User: The target is a nuclear transport factor 2 family protein from Actinokineospora.

Target sequence: MTEINTLIQRWATAEAAGDLPALQEITTPDFTAVGPVGFVLSRDQWLDRYRTGALRTDSITVDDLAVRDHGDTAVAIGRHTMTLAYQGNPTSGEFRVTHLLHRDGHRWRLAGQHLSQIRVPDRARAAQP

Starting nanobody, numbered sequentially: QVQLVETGGGSVQAGDSLTLSCAASERTFNPYLMGWYRQVPGKEREPVAALLVSVGKTNYADSVEGRFTISRDNAKNTMYLRMSSLKPEDTAVYYCAASRGPFSLDEYDYWGQGTQVTVSS

Backbone model:
Amino acid sequence: MTEINTLIQRWATAEAAGDLPALQEITTPDFTAVGPVGFVLSRDQWLDRYRTGALRTDSITVDDLAVRDHGDTAVAIGRHTMTLAYQGNPTSGEFRVTHLLHRDGHRWRLAGQHLSQIRVPDRARAAQP
Amino acid sequence: QVQLVETGGGSVQAGDSLTLSCAASERTFNPYLMGWYRQVPGKEREPVAALLVSVGKTNYADSVEGRFTISRDNAKNTMYLRMSSLKPEDTAVYYCAASRGPFSLDEYDYWGQGTQVTVSS
């Protein structure tokens, strides 16, 4: 398991624990996140997702992770299966997630992430009325 | 069952301001995402503004950036669209919409009935 694969797993675990200190430690100060509906969040806004208790991530499973290492930067793209609850309303989704990584000397951190929802062919609409 | 109701539409002149309101029928309704859309007859409904409720982040269509402001009064559970420097091309039916969660396959679960905004030159 590469250092980058380990970092992505640490991220997934920290999200599922709502562990703000861990999420802050593994990200760059200028980290940005783009969510599945296109909002761009600063690191502070991204961390704030968990501070109010409104959002709880129950699990993130990462597979098909492909890493392209460019020395002091890297790109990791994986398929993420996520379950979470917002204000007690459970939901789940499957996403293609790109993580942008930066090595600050000896240490990799997440510099950005971008989620695109993997929308299966419209199975709910395939049963059309 | 939650209902969304738009108010505040009307006829104004170019350059005027107008504020739209979107109220939920239940005060405990606290969606993940809210937004404003508009539709000109014969065209597809287009996004205008969106609000990620939990963190207060907003997005705007390029055509309204700097002129429109989306906001929410948390105590009243009411969303607003303040429209300034209105142009004739802003003439449309405006709809508010909301989603309970970030991963809904339907994107927005609730839609209002719409309110007409007409801007004369």

Advisor: All structures and binding effects discussed here are computed predictions rather than measurements.

User: What does K57L+E107D do to the nanobody?

Advisor: Predicted binding is essentially unchanged, so the starting design remains the baseline. In CDR2, leucine keeps the lysine's contacts with the target's F39 and L41, and trades a hydrogen bond to the target's V40 backbone for packing against Q45. CDR3 position 107 only grazes the target with either acid.

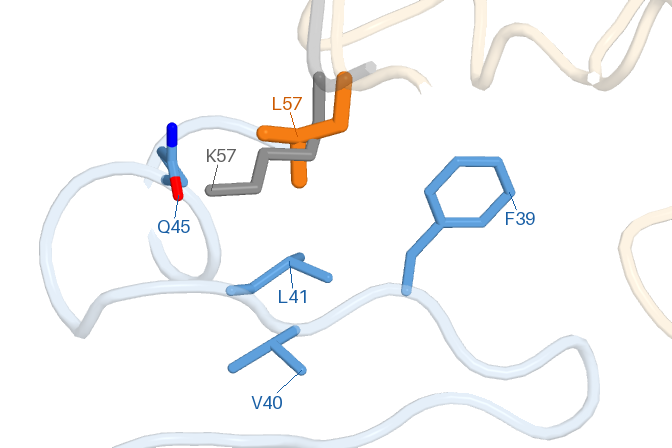
K57L near target F39, V40, L41 and Q45, with the old side chain gray, the new one orange and target residues blue. Throughout, dashed lines are the polar contacts of just the one model drawn; the discussion ignores those that don't recur across predictions.

User: What about L52K?

Advisor: It brings a large predicted loss. L52 in CDR2 rests on the target's F39 and L41, and the lysine variant cannot be placed reliably. Burying a charge against these nonpolar side chains is probably costly.

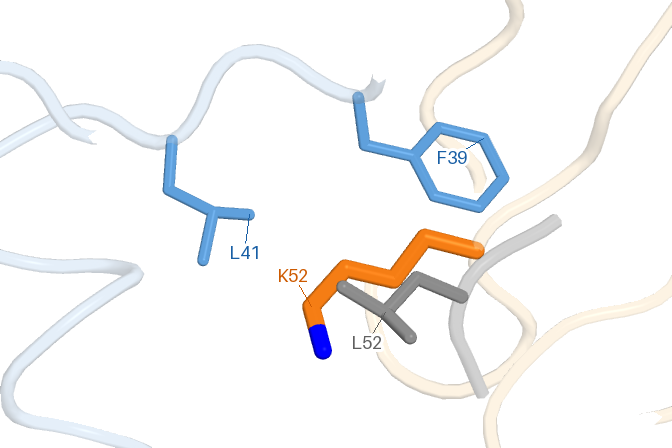
L52K beside target F39 and L41.

User: And L33V+S54Y?

Advisor: The prediction holds level, and neither is kept. The shorter valine in CDR1 nearly loses touch with the target's V37 and F39, while tyrosine in CDR2 keeps the serine's contact with target Y86 and adds R49. The effects may cancel, or both may be small.

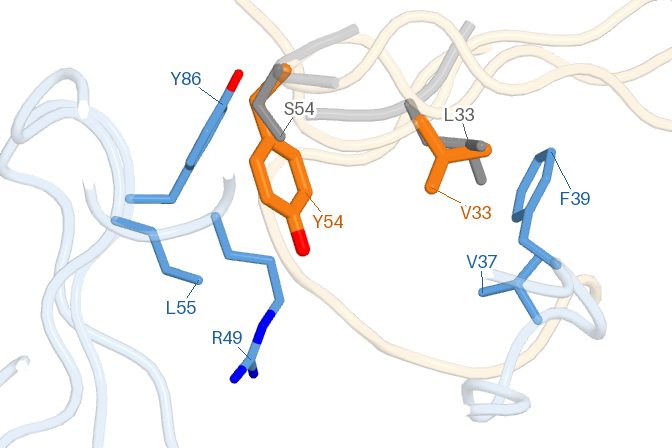
S54Y and L33V with target V37, F39, R49 and Y86.

User: How does A50Y+L52F fare?

Advisor: This is a predicted loss. Both original CDR2 residues lie against the target's F39, with L52 also reaching L41, and the variant has no dependable binding pose. Two new rings may crowd that spot, but neither mutation can be blamed individually.

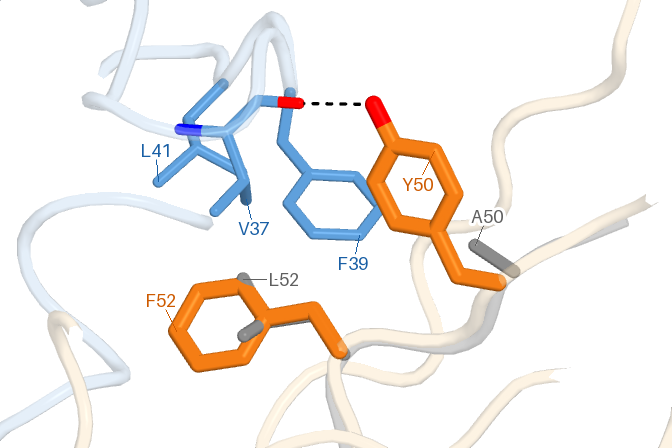
L52F and A50Y around target V37, F39 and L41.

User: What happens with R100S?

Advisor: Predicted binding hardly moves, and the baseline stays. This CDR3 arginine only brushes the target's Y86 and N89, and serine still brushes Y86, so the long charged side chain seems to contribute little.

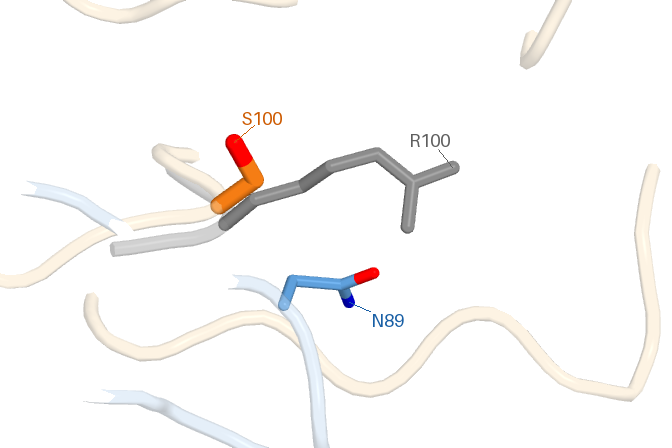
R100S near target N89.

User: What comes of N30L+L33I?

Advisor: The pair gives a predicted gain and becomes the baseline. In CDR1, L30 packs against the target's Q87 as asparagine did, and adds a backbone hydrogen bond to it. I33 keeps target V37 but lets go of F39. A better-seated loop could explain the gain, though the mutations' shares are unknown.

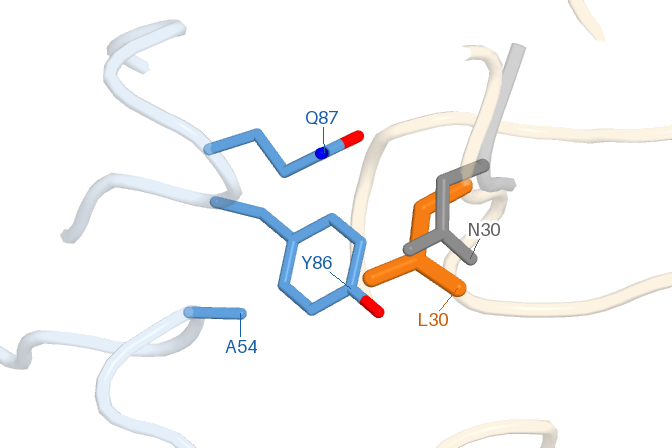
N30L beside target A54, Y86 and Q87.

User: And L30F+Y32H?

Advisor: A loss is predicted, so both are dropped. F30 still meets the target's Q87 but without the backbone hydrogen bond, and H32 offers target Y86 a smaller, more polar ring than tyrosine. Elsewhere, the nanobody's E107 loses a salt bridge with target R119. Which change matters most is unclear.

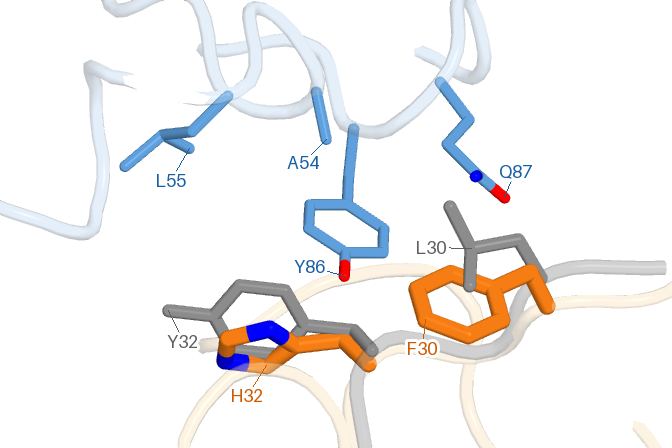
L30F and Y32H with target A54, L55, Y86 and Q87.

User: What does T28I+L52K do?

Advisor: The predicted loss is large. T28 in CDR1 merely skims the target's Q87, whereas L52 covers target F39 and L41, and no reliable pose emerges after the swap. L52K alone does similar damage, so the lysine is the likely cause.

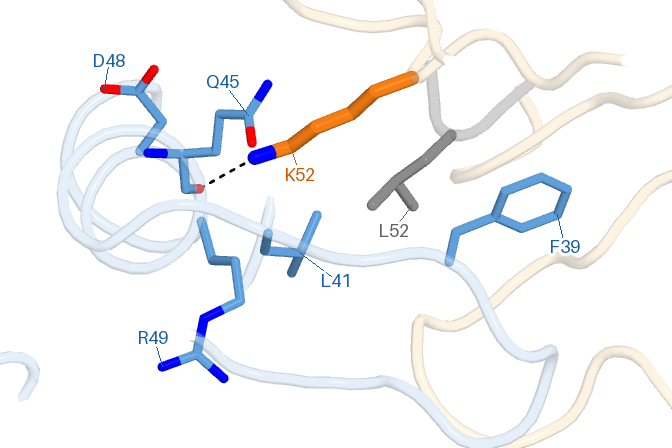
L52K among target F39, L41, Q45, D48 and R49.

User: How about K57A?

Advisor: Alanine yields a predicted gain and is carried forward. It gives up the lysine's contact with target L41 and hydrogen bond to the V40 backbone, retaining only F39. However, the nanobody's I33 now reaches target F39, and its V55 reaches L41 and Q45. A small side chain may let these neighbors settle closer, which would fit the lack of benefit from the bulkier leucine earlier.

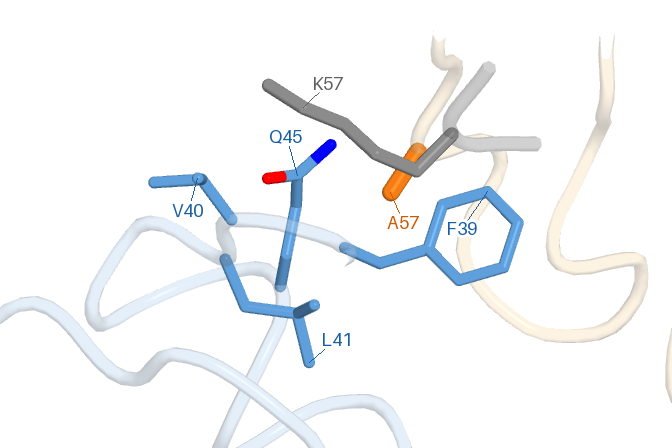
K57A near target F39, V40, L41 and Q45.

User: What is the effect of L30Y+Y32W+G56R+E107Q?

Advisor: Together they make a predicted gain, and all four enter the baseline. Y30 keeps the contact with target Q87 and adds a backbone hydrogen bond involving target Y86. W32's broader ring spans the target's L55 as well as Y86. Position 56 in CDR2 remains marginal to target Q45, and Q107 gives up the salt bridge to target R119. The extra CDR1 contacts are a plausible explanation, but no mutation is isolated.

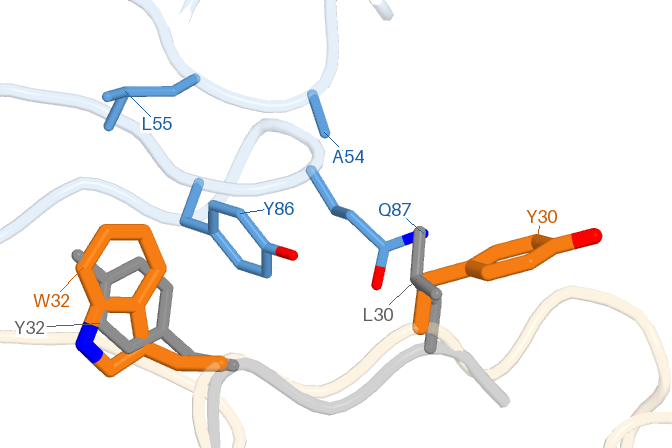
L30Y and Y32W with target A54, L55, Y86 and Q87.

User: And Y30G+W32Y+V55T+P102F?

Advisor: That combination suffers a large predicted loss. G30 forfeits the backbone hydrogen bond and most contact with the target's Y86 and Q87, and Y32 no longer reaches target L55. T55 loses target D48 and a backbone hydrogen bond with Q45. In CDR3, F102 keeps target L84 but exchanges Y86 and T91 for L55. The nanobody's A57 picks up target L41, which apparently cannot offset so many losses.

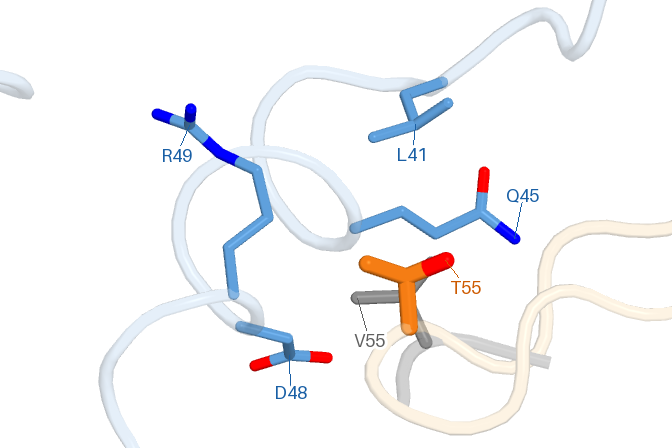
V55T beside target L41, Q45, D48 and R49.

User: What does L51P do?

Advisor: It causes a large predicted loss. L51 hardly touches the target's F39, so direct contacts do not explain why the variant lacks a trustworthy pose. Proline restricts the backbone and removes its hydrogen-bond donor, perhaps distorting the stretch of CDR2 that presents A50 and L52.

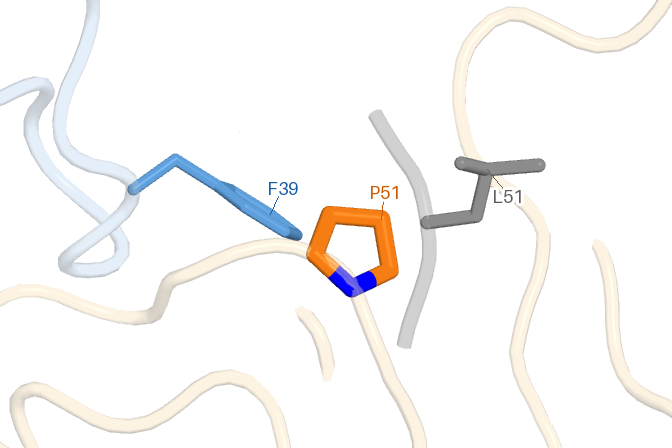
L51P, laid onto the baseline's pose, near target F39.

User: How does T58V+F103T compare?

Advisor: It is predicted to bind about as well as the baseline, which stays. CDR2 position 58 just grazes the target's F39 either way. F103 in CDR3 nestles among target M82, L84, T91, S92 and F95, while threonine keeps only a faint touch on T91. The contacts do not explain why shedding so much packing costs so little.

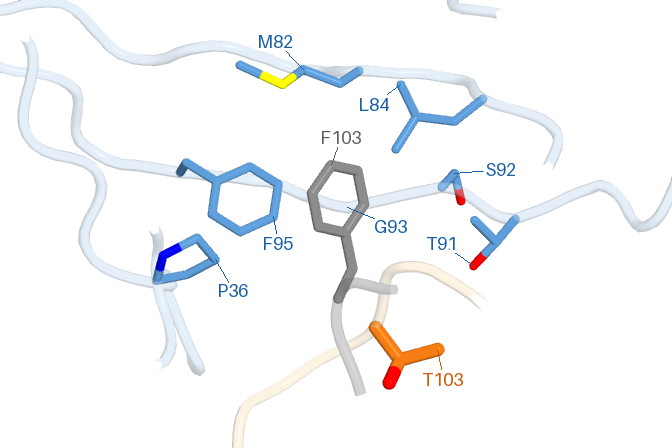
F103T with target M82, L84, T91, S92 and F95.

User: What about N59E+P102E?

Advisor: Here a large loss is predicted. E59 in CDR2 still packs against the target's F39 and adds a hydrogen bond to the V40 backbone. E102, however, holds none of proline's contacts with target L84, Y86 and T91. The nanobody's S54 gains contact with target Y86, while Y30 loses its hydrogen bond there. A charge probably suits proline's largely nonpolar site poorly, though E59 may share the blame.

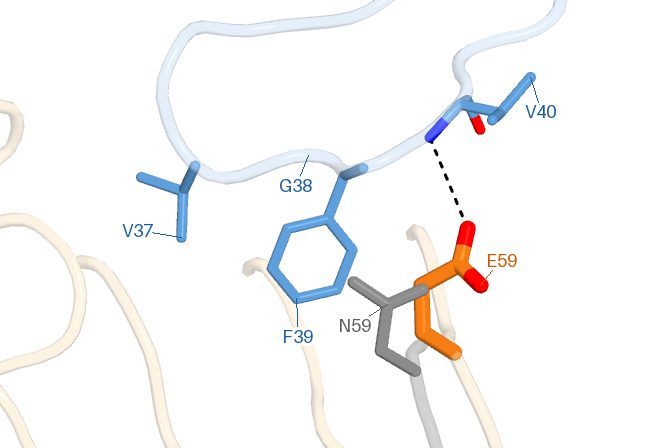
N59E beside target V37, G38, F39 and V40.

User: And L52F+P102S+L105D+D106V?

Advisor: The result is a large predicted loss, with no credible pose. In the baseline, L52 contacts the target's F39, P102 its L84, Y86 and T91, and L105 its Q117 and R119, while D106 skims V37. Making two nonpolar CDR3 residues polar could undo that loop's packing, but the four effects cannot be separated.

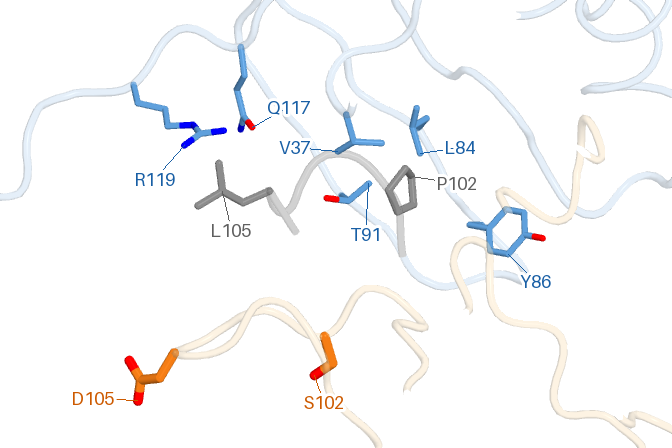
P102S and L105D, laid onto the baseline's pose, with target L84, Y86, T91, Q117 and R119.

User: What happens with T58K+R100D?

Advisor: There is no appreciable predicted change, and neither is retained. Before and after, position 58 lies at the fringe of the target's F39, and position 100 at the fringe of its Y86. Such loose contact probably explains why both tolerate a change of charge.

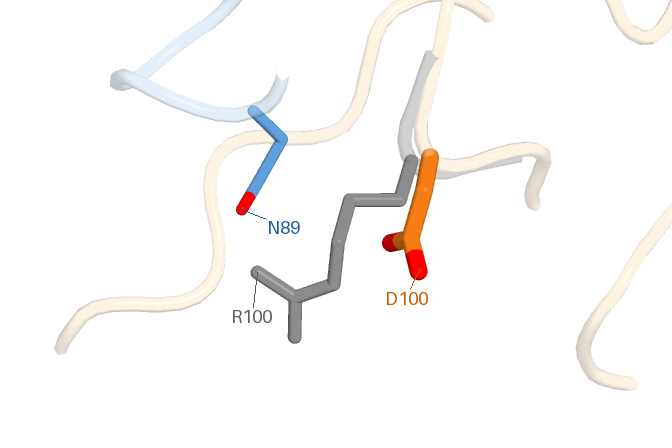
R100D near target N89.

User: How does L52F+G101L fare?

Advisor: It earns a predicted gain and becomes the baseline. F52 covers the target's F39 and L41, where leucine now reaches only F39. In CDR3, G101 has no lasting contact, but leucine packs against target N89 and T91. The nanobody's Y30 loses its packing on target Q87. Either mutation could drive the gain, and the earlier losses involving L52F may stem from the mutations accompanying it.

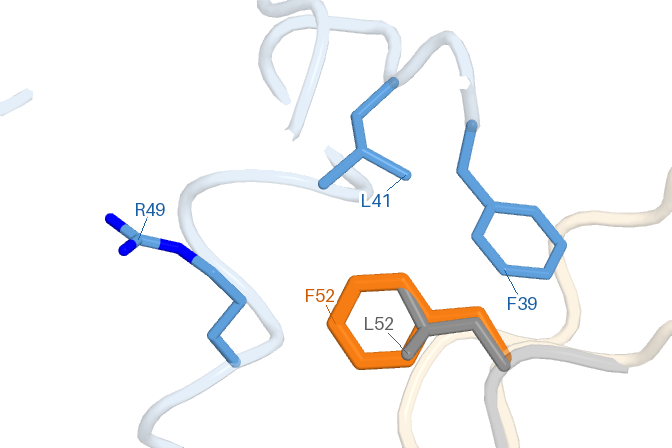
L52F with target F39, L41 and R49.

User: What does N59D do?

Advisor: It leads to a large predicted loss and is not kept. N59 packs against the target's F39 and hydrogen-bonds to the G38 backbone, whereas the aspartate variant finds no convincing pose. Aspartate has nearly the same shape but lacks the amide's hydrogen-bond donor, and probably places a negative charge near a backbone carbonyl.

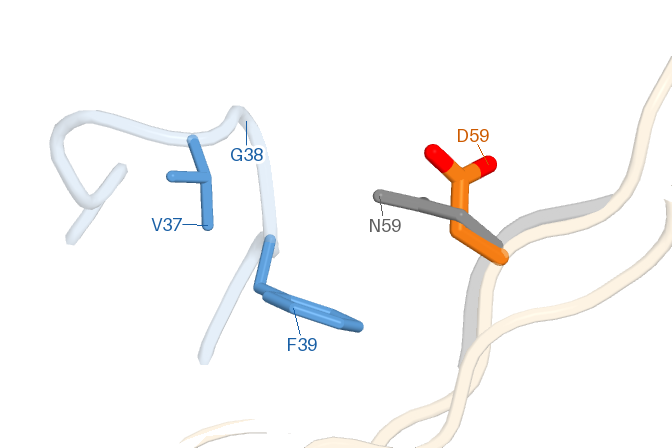
N59D, laid onto the baseline's pose, beside target V37, G38 and F39.

User: Which design is best overall?

Advisor: The one reached with L52F+G101L, which shows a large predicted gain over the start and has a confidently modelled interface. It carries N30Y+Y32W+L33I+L52F+G56R+K57A+G101L+E107Q.

Its sequence is: QVQLVETGGGSVQAGDSLTLSCAASERTFYPWIMGWYRQVPGKEREPVAALFVSVRATNYADSVEGRFTISRDNAKNTMYLRMSSLKPEDTAVYYCAASRLPFSLDQYDYWGQGTQVTVSS

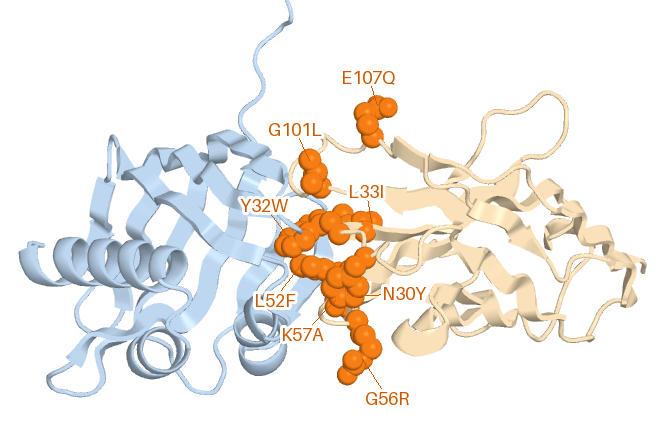
The whole final complex, with the target pale blue, the nanobody pale orange and side chains that differ from the start as orange spheres.

User: What does this target want from a binder?

Advisor: The predictions favor nonpolar cover over the target's F39 and L41. The nanobody supplies it with I33, A50, a leucine or phenylalanine at 52, V55 and a small residue at 57, alongside a neutral N59 that hydrogen-bonds to the target's G38 backbone.

Around the target's A54, L55 and Y86, they favor the aromatic pair Y30 and W32. In CDR3, L101 and P102 cover the target's L84, Y86, N89 and T91, while L105 meets target Q117 and D106 pairs with target R119. Most of this support comes from combined mutations, so individual contributions remain uncertain. Nanobody positions 58 and 100 appear tolerant, as does 103 despite its extensive packing.

The predictions most clearly disfavor lysine at 52, proline at 51 and aspartate at 59. Replacing P102 also looks risky, since every design that does so has a large predicted loss, although always alongside other mutations.